# Reading a helical binder against a WXG100 protein

A tryptophan in a loop is the landmark of this site. It belongs to the Trp-X-Gly motif that gives the WXG100 family its name, and helices with both greasy and charged patches flank it. The target is a WXG100 family type VII secretion protein from Streptosporangiaceae; the sequence shown may be one domain of it.

Target: MGDRVAECRADMQAIHQAANEIENALESVDALCGPDVWSGPAGERFREEWQGHRTAIRSALDSIREQTDTIIARVQREEREREEARR

Starting binder: SNRDKIEKLVKELMEDSDDDSVESVIKKLKKAIKLLINVKELIIDYLERGGDEDDEPKDEDAIKKVSDGIDVLKKILKEFEDSSD

Structure prediction before any mutation:
């Protein structure tokens, strides 16, 4: 039943690429909220909060990438257990 | 398929203009939110099928972090939309 593992790997690869691309999109936010582009008290307050927001989003993306590894390992273990049970 | 939806959104986000306008950032954030929601749904689909009682607290933590990330992205999007009005 290698098809289940192969399907899972393809799904997790797509998820991994999604996390990477979302992280790349955050670079555009960094560029827009710089002091040369968004000046004044509102911009300064957003920049102070932005570091916390970016950290929270990055933590979510890291969790996603970590879960792809966990899910692959779980599916591989389940398939091995099914094969051993048939023996 | 869920993977096909995710792959399509990834390509759309990759192809977006790299300019720094507020309008461009709003478009990217909307796509990122939609993409992350689809990612969350696919992760949940796998966790519901295979999880047992010992895995449940860790699975719930991971899903909560993803949901918190979605909420933060929505907050940021609203801030940019409000500033552009």
């Amino acid at each position: 039943m290698g098809d289940r593992v192969a399907e899972c790997r393809a799904d997790m690869q797509a998820i991994h690429q999604a996390a990477n691309e979302i992280e790349n999109a955050l670079e555009s936010v960094d560029a827009l909220c710089g002091p040369d582009v968004w000046s004044g008290p509102a911009g300064e307050r957003f920049r102070e909060e932005w570091q916390g927001h970016r950290t929270a989003i990055r933590s979510a993306l890291d969790s996603i990438r970590e879960q792809t590894d966990t899910i692959i390992a779980r599916v591989q273990r389940e398939e091995r257990e099914r094969e051993e049970a048939r023996r | 398929s869920n993977r096909d939806k995710i792959e399509k959104l990834v390509k759309e986000l990759m192809e977006d203009s790299d300019d720094d306008s507020v309008e461009s950032v709003i478009k990217k954030l909307k796509k990122a939110i939609k993409l992350l929601i689809n990612v969350k749904e696919l992760i949940i689909d796998y966790l519901e099928r295979g999880g047992d009682e010992d895995d449940e607290p860790k699975d719930e933590d991971a899903i909560k972090k993803v949901s918190d990330g979605i909420d933060v992205l929505k907050k940021i999007l609203k801030e940019f939309e409000d500033s552009s009005d």

The landmark is the target's W38. Nearby are its F46 and W50, further greasy surface runs through I15, A18, I22 and I64, and R74 supplies positive charge. The binder is a small protein of three helices: helix 1 and helix 2 cover the I15 to A25 stretch, helix 3 runs from Q67 towards F46, and a loop near R74 joins helices 2 and 3.

Every structure here, and every verdict on whether a replacement is predicted to raise, lower or preserve binding, is computed, not measured. Each step changes the template, meaning the best design so far. Try to answer each question before reading on.

## Helix 1, helix 2 and the loop by R74

How does E7D/L36I, with one replacement in helix 1 and one in helix 2, rate as a modification to the binder's binding? Harmful, most likely, and by a wide margin; the template stays. Binder E7 only grazes the target's A14, while L36 lies against the target's I22. With both replacements the model finds no dependable placement, so no new contacts can be read. Isoleucine matches leucine in size but not in shape, which may suit I22 less well, though the pair hides which replacement matters.

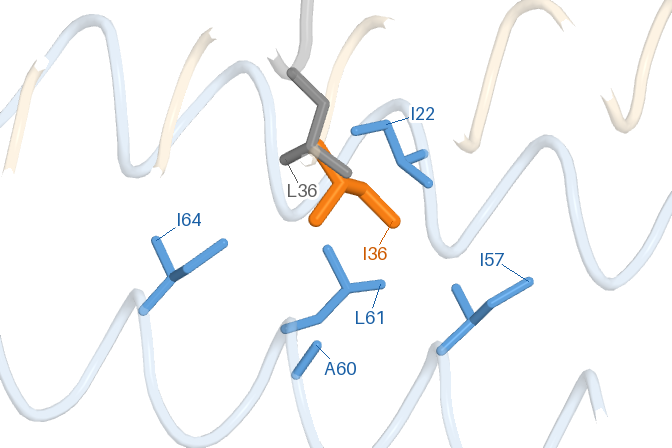
Close-up of L36I, with the old side chain in gray, the new one in orange and target residues I22, I57, A60, L61 and I64 in blue. Here and below, any dashes link polar atoms that lie close in one sampled model; some don't hold up in repeat predictions, and the text doesn't count them.

Does G51Q/G69W, in the loop and helix 3, confer improved recognition of the target? No, recognition is predicted to worsen greatly, and the template is kept. G51 lightly touches the target's R74, and G69 sits close to the target's I57 and A60. The replaced version has no trustworthy docked position. A likely reason is size: glycine has no side chain, and tryptophan has the largest of all. The share owed to G51Q is unknown.

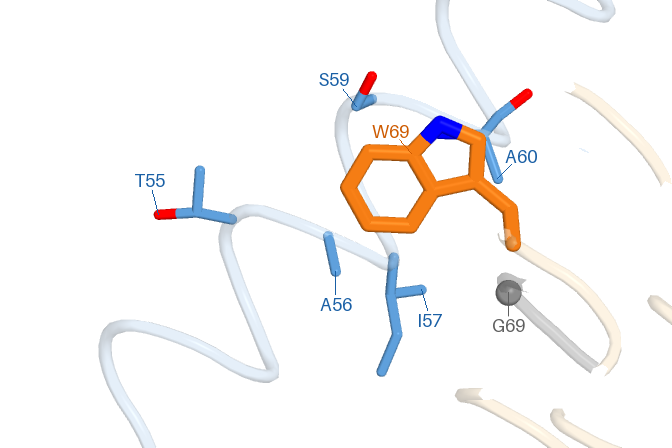
Close-up of G69W, laid onto the earlier design's pose, with target residues T55, A56, I57, S59 and A60.

Should D55N/A62T, in the loop and helix 3, be avoided? No, it is predicted to boost binding, and it becomes the new template. N55 gives up the contact and salt bridge that D55 makes with the target's R74. Neighboring D54 now meets R74, partly through a backbone hydrogen bond, and forms a salt bridge with the target's R77. T62 keeps A62's contact with the target's Q67, adds a hydrogen bond to it and reaches S63. Threonine's polar group plausibly suits Q67, but the gain belongs to the pair.

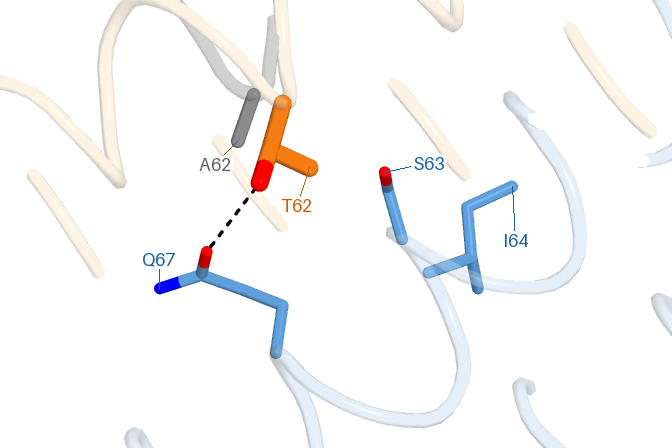
Close-up of A62T, with target residues S63, I64 and Q67.

## The packed faces of helices 2 and 3

Relative to the template, would V39I/T62S be expected to raise or lower binding to the target? Lower it, most likely, and by a lot, so the template is unchanged. In helix 2, V39 nestles against the target's I15 and I64; in helix 3, T62 touches S63 and Q67 and hydrogen-bonds to Q67. The new pair yields no reliable complex. Serine keeps the hydroxyl but is smaller than threonine, so lost bulk is one possible reason. The step cannot separate that from V39I.

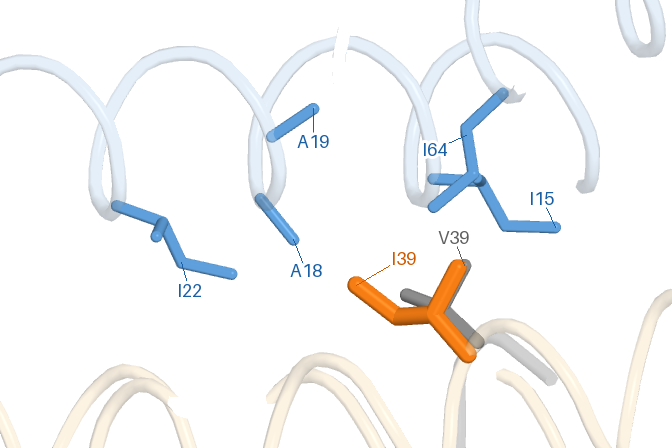
Close-up of V39I, with target residues I15, A18, A19, I22 and I64.

How does D59A/L73A, both in helix 3, rate? Harmful, most likely, with a large predicted drop; the template stands. D59 hydrogen-bonds to the target's Q67 and pairs its charge with R74, whereas A59 merely brushes Q67. L73 rests on the target's I57, and A73 scarcely reaches it. Elsewhere D20 loses its hydrogen bond to S28, and L47 loses I71. New contacts from V10 to Q17 and from S83 to W38 do not make up for this. Alanine brings neither the charge nor the bulk, which probably accounts for much of the loss.

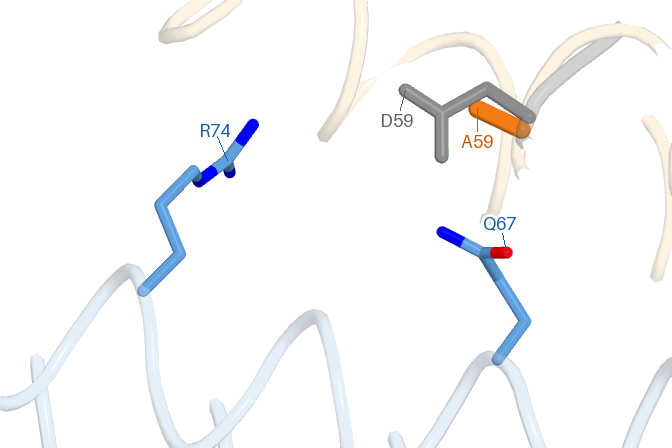
Close-up of D59A, with target residues Q67 and R74.

Does L13F/F80Y, in helices 1 and 3, improve recognition of the target? No, the prediction is much worse recognition, and the template is retained. L13 lies against the target's E21 and A25, and F80 fits among V29, L32 and F46. After the replacements the binder has no settled location in the model. Tyrosine adds a polar hydroxyl to a mostly greasy setting and phenylalanine is larger than leucine; either could be at fault.

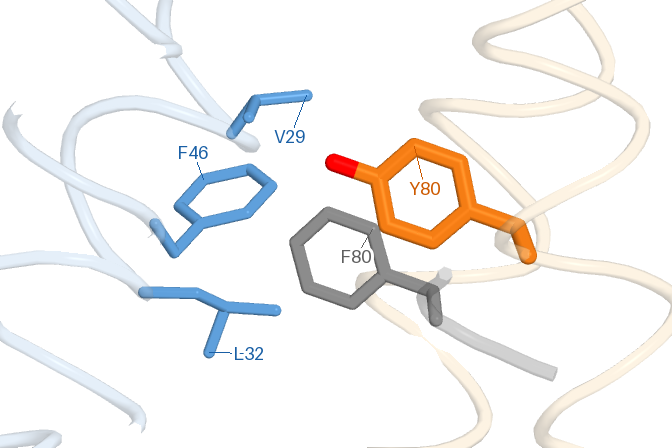
Close-up of F80Y, laid onto the earlier design's pose, with target residues V29, L32 and F46.

Is L29Y/L35I, both in helix 2, a step to avoid? Yes, binding is predicted to drop sharply, and the template does not change. L29 has only slight contact with the target's V29, while L35 is pressed against A18 and I22. The new pair gives no interface that can be trusted. Tyrosine is bulkier and more polar than leucine, a plausible source of trouble, but L35I alters a more substantial contact at the same time.

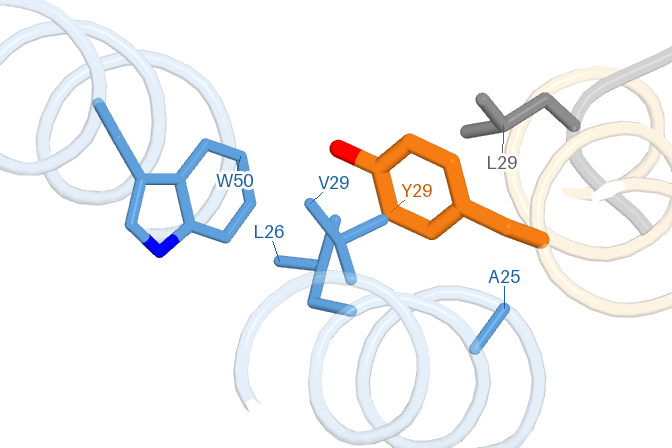
Close-up of L29Y, laid onto the earlier design's pose, with target residues A25, L26, V29 and W50.

## Charges and loops at the edges

Would L13E/E56I, in helix 1 and the loop, be expected to raise or lower binding relative to the template? Lower it, most likely, and severely; the template remains. E13 loses L13's hold on the target's E21 and A25. I56 gives up E56's salt bridge with R74 and lies against W38 instead. The whole binder settles differently, and R3, V10 and M14 lose contacts too. Glutamate at 13 brings negative charge towards the target's own E21, a likely part of the problem.

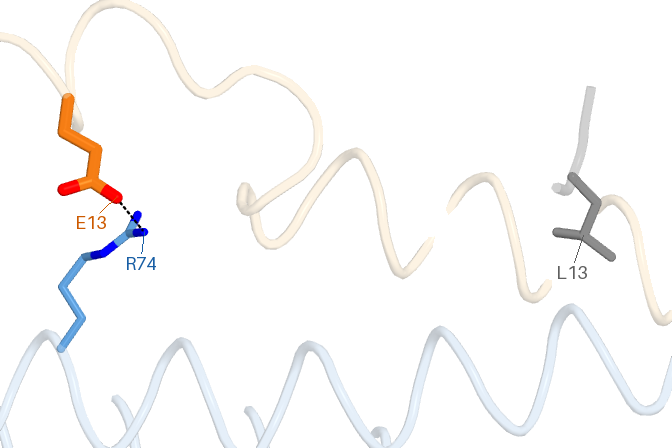
Close-up of L13E, with the old binder laid onto the new pose and target residue R74 drawn.

How does D20N/G51P, with both replacements in loops, rate for binding? Harmful, most likely, by a large margin, so the template carries on. D20 hydrogen-bonds to the target's S28 and touches A31; G51 just meets E78. The model cannot place the new version with any certainty. Asparagine is close to aspartate in size but uncharged, and proline is bulkier than glycine. The old contacts alone do not explain so large a loss.

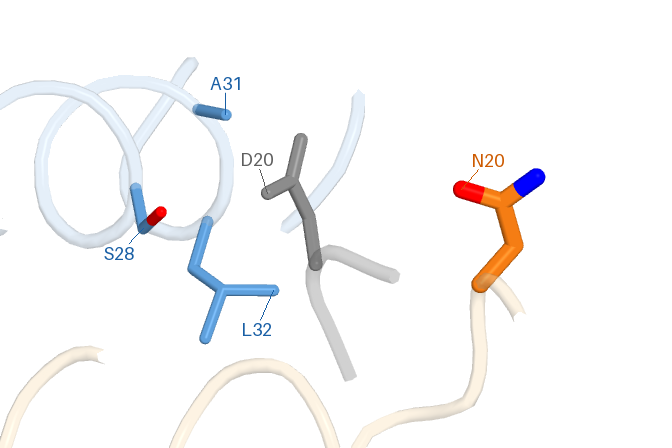
Close-up of D20N, laid onto the earlier design's pose, with target residues S28, A31 and L32.

Does E7I/E56D, in helix 1 and the loop, confer improved recognition? No; recognition is predicted to be about the same, and the template stays. I7 has the same faint contact with the target's A14 that E7 has. D56 preserves the salt bridge with R74, as expected when one acid replaces another. R3 loses its hydrogen bond to the backbone of the target's E7 and D54 lets go of R74, while L13 gains I22.

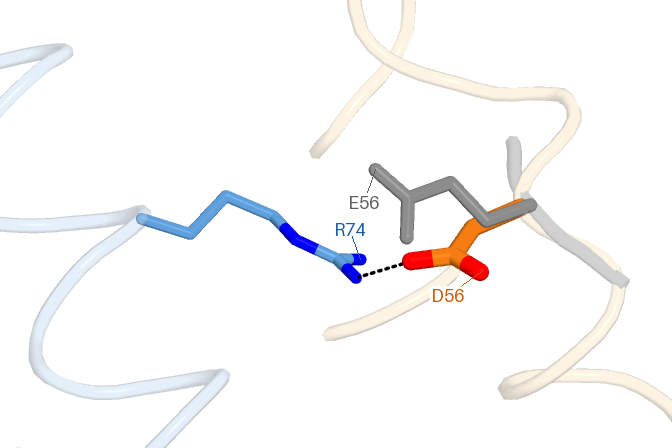
Close-up of E56D, with target residue R74.

Should R3E/L42F, in helices 1 and 2, be avoided? Yes, binding is predicted to fall steeply, and the template is kept. R3 forms a salt bridge with the target's D11, hydrogen-bonds to the backbone of the target's E7 and lies along A10 and A14. L42 covers D11 and I15. No believable arrangement survives the change. Glutamate would set a negative charge facing D11 where a positive one sat, probably a serious cost, though the larger ring at 42 may add to it.

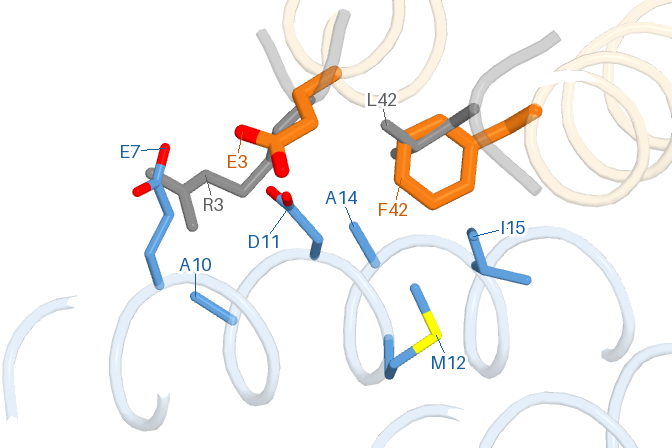
Close-up of R3E and L42F, laid onto the earlier design's pose, with target residues E7, A10, D11, M12, A14 and I15.

## The end of helix 3 and the R74 corner

Relative to the template, would V66I/S83K, both in helix 3, be expected to raise or lower binding? Raise it, most likely, and this version becomes the template. I66 stays against the target's I64, as V66 does. S83 has no lasting contact with the target, but K83 lies along W38. Nearby, K65 gains a hydrogen bond to S63, and E79 no longer sits near the like-charged E49 of the target. Lysine's long chain offers W38 more surface than serine can, a reasonable explanation, but the two replacements are not tested apart.

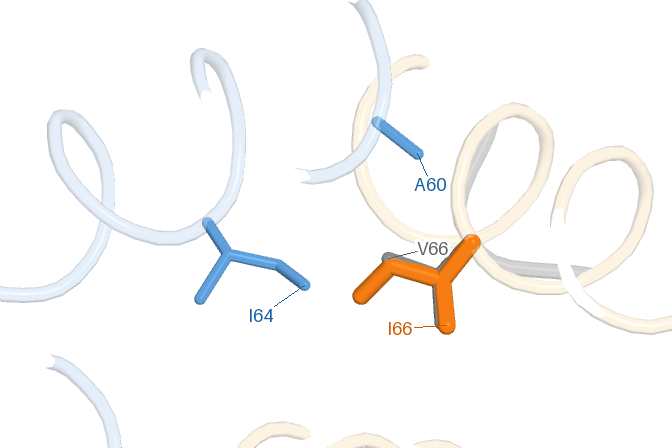
Close-up of V66I, with target residues A60 and I64.

How does R49E/G50V, at the end of helix 2 and in the loop, rate? Neutral, most likely; the template stays. E49 forms a salt bridge with the target's R4, where R49 has no stable partner. V50 covers R74, V75 and E78, which G50 hardly meets. In exchange, D54 loses its contacts with R74, including the backbone hydrogen bond. Gains and losses probably offset each other.

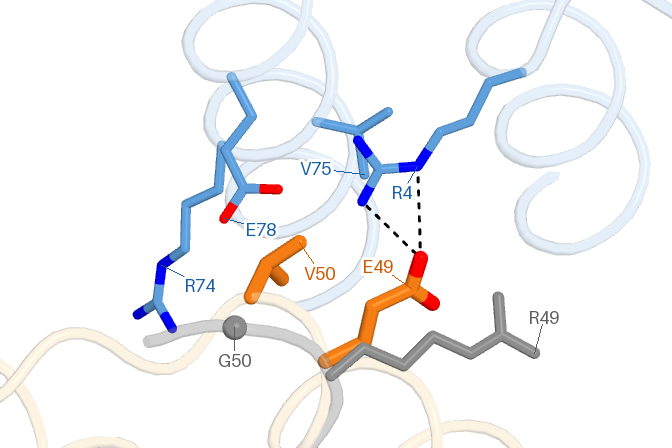
Close-up of G50V and R49E, with target residues R4, R74, V75 and E78.

Does A32S/G50V, in helix 2 and the loop, improve recognition of the target? No; recognition is predicted to be essentially unaffected, and the template is retained. S32 still rests on I22, as A32 does. V50 again covers R74 and V75, and D54 again gives up R74. K75 gains a salt bridge with the target's E49, yet E79 also comes near that residue with the same charge. The trade again looks even.

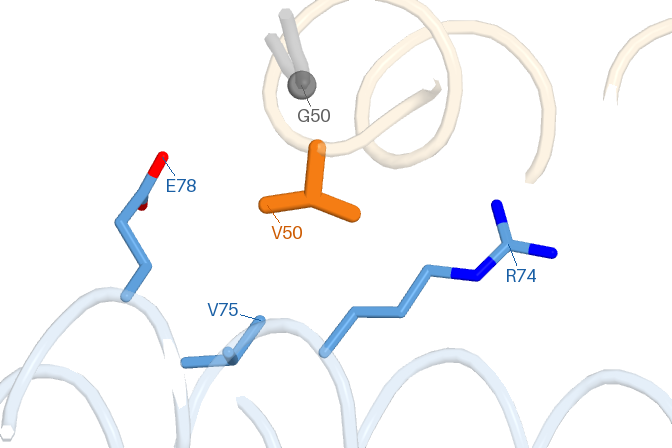
Close-up of G50V, with target residues R74, V75 and E78.

Is D16A/I76T, in a loop and helix 3, one to avoid? Not necessarily; it is predicted to be neutral, and the template continues. Neither D16 nor A16 has a lasting contact with the target. T76 keeps I76's contact with F46 and W50 but loses H53, while V10 gains Q17. Threonine is smaller and more polar than isoleucine, but it seems to keep enough greasy surface here.

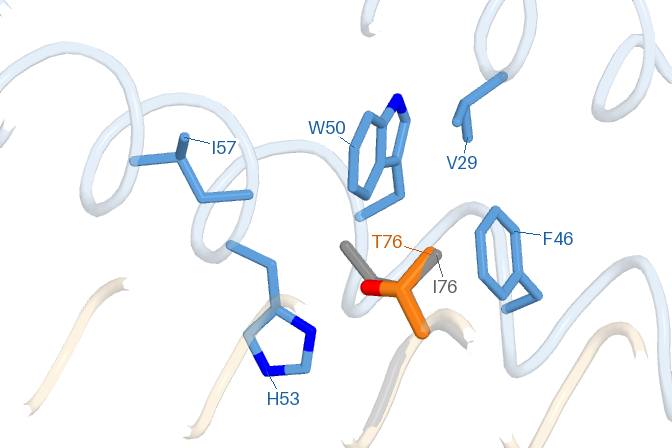
Close-up of I76T, with target residues V29, F46, W50, H53 and I57.

## The core under helices 1 and 2

Would V39I/V72I, in helices 2 and 3, be expected to raise or lower binding? Neither; it would likely leave binding about where it is, and the template holds. I39 keeps I15 and I64 and adds A18, as a slightly larger side chain might. I72 touches H53 and I57, just as V72 does. Around them, I43 swaps I15 and I64 for I71, L47 loses I71, and K75 gains a salt bridge with E49.

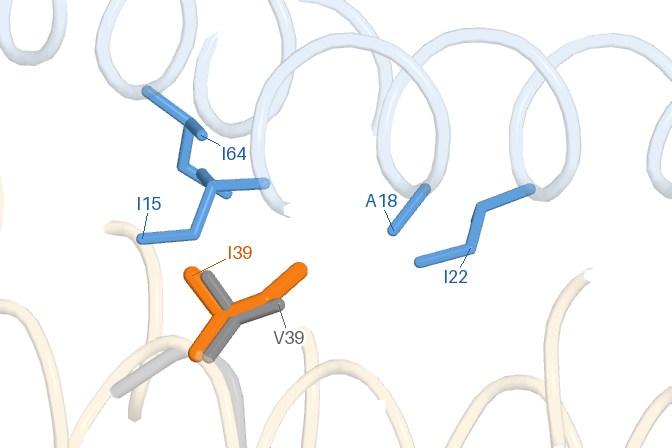
Close-up of V39I, with target residues I15, A18, I22 and I64.

How does I6W/L47T, in helices 1 and 2, rate as a modification? Harmful, most likely, and strongly so; the template stays. W6 touches more of the target than I6, adding I15 and A18 to A14. But V10 loses A18, and R3 loses A10 and A14. T47 only skims Q67 and R74, without L47's contact with I71. The big ring probably crowds out its neighbors, while threonine gives up greasy surface.

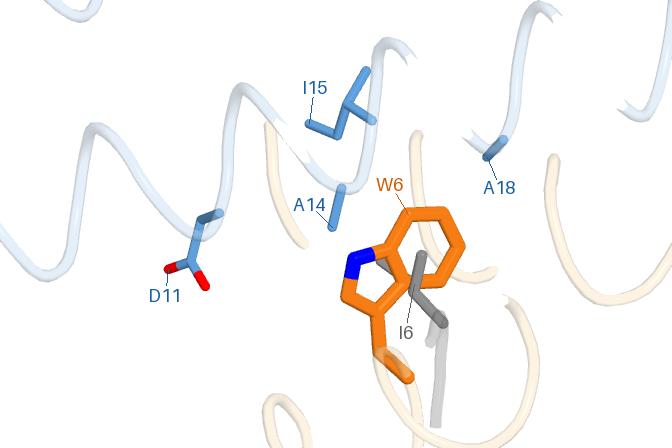
Close-up of I6W, with target residues D11, A14, I15 and A18.

Does V39L/I66A, in helices 2 and 3, confer improved recognition? No, recognition is predicted to become far worse, and the template is unchanged. V39 sits against I15 and I64, and I66 also rests on I64, so both replacements bear on the same patch. The new version lacks a pose worth interpreting. Alanine would leave much less bulk against I64, a likely weakness, but leucine's part remains open.

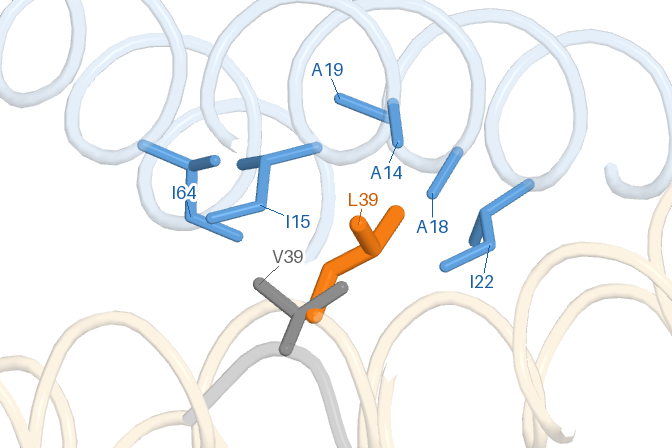
Close-up of V39L, laid onto the earlier design's pose, with target residues A14, I15, A18, A19, I22 and I64.

Should V39Y/T62N, again in helices 2 and 3, be avoided? Yes, binding is predicted to drop heavily, so the template is kept. V39's place against I15 and I64 is greasy, and T62 both touches and hydrogen-bonds to Q67. The model offers no secure complex for the new pair. Tyrosine is much larger than valine and carries a polar group, so it may not fit, but T62N could also contribute.

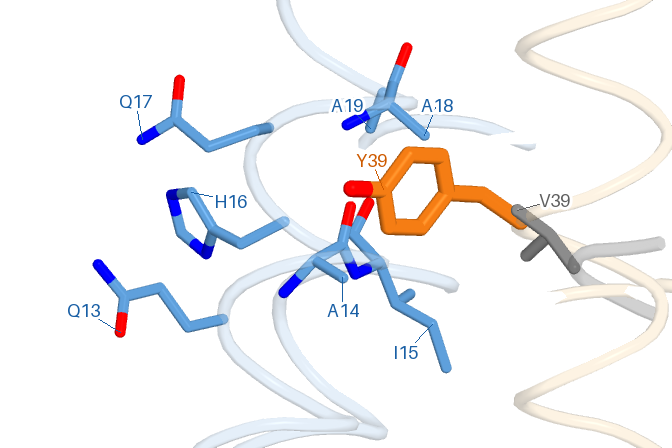
Close-up of V39Y, laid onto the earlier design's pose, with target residues Q13, A14, I15, H16, Q17, A18 and A19.

## What this target wants from a binder

The best design overall carries D55N/A62T and V66I/S83K, and is predicted to bind far better than the starting one.

Final binder: SNRDKIEKLVKELMEDSDDDSVESVIKKLKKAIKLLINVKELIIDYLERGGDEDNEPKDEDTIKKISDGIDVLKKILKEFEDKSD

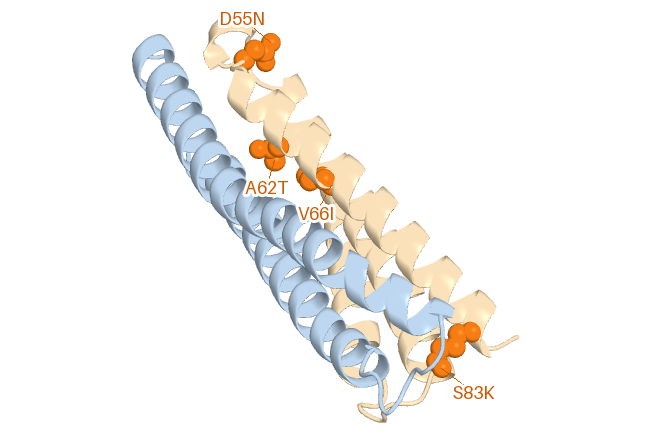
The whole final complex, with the target in pale blue, the binder in pale orange and the side chains that differ from the start as orange spheres.

The predictions favor a greasy core of fitted size. Binder L35, L36, V39, L42 and I66 meet the target's I15, A18, I22 and I64. At 39, isoleucine is tolerated in one pairing and fails in another, while leucine and tyrosine appear only in steps with large predicted losses. L13 looks best left alone: both phenylalanine and glutamate there come with large predicted losses, though never by themselves.

Charge should answer charge. R3 faces the target's D11, and D59 faces R74; removing or reversing these charges coincides with steep predicted drops. At 56, aspartate seems to serve about as well as glutamate. Y46, never varied here, combines broad contact with a hydrogen bond to D11 and looks worth keeping.

Beside Q67, threonine at 62 is favored. Serine and asparagine there both fall in failing pairs, so the doubt remains. Near the aromatic residues, the predictions favor keeping F80 and placing a long side chain such as K83 along W38; position 76 appears to accept threonine.

Tryptophan at positions 6 and 69 is best avoided, and changes at G51 call for caution, though each was tried only alongside another replacement. G50 is more forgiving: valine gains contacts there without a predicted benefit. That is the broader lesson, since a new contact seems to help only if its neighbors keep theirs.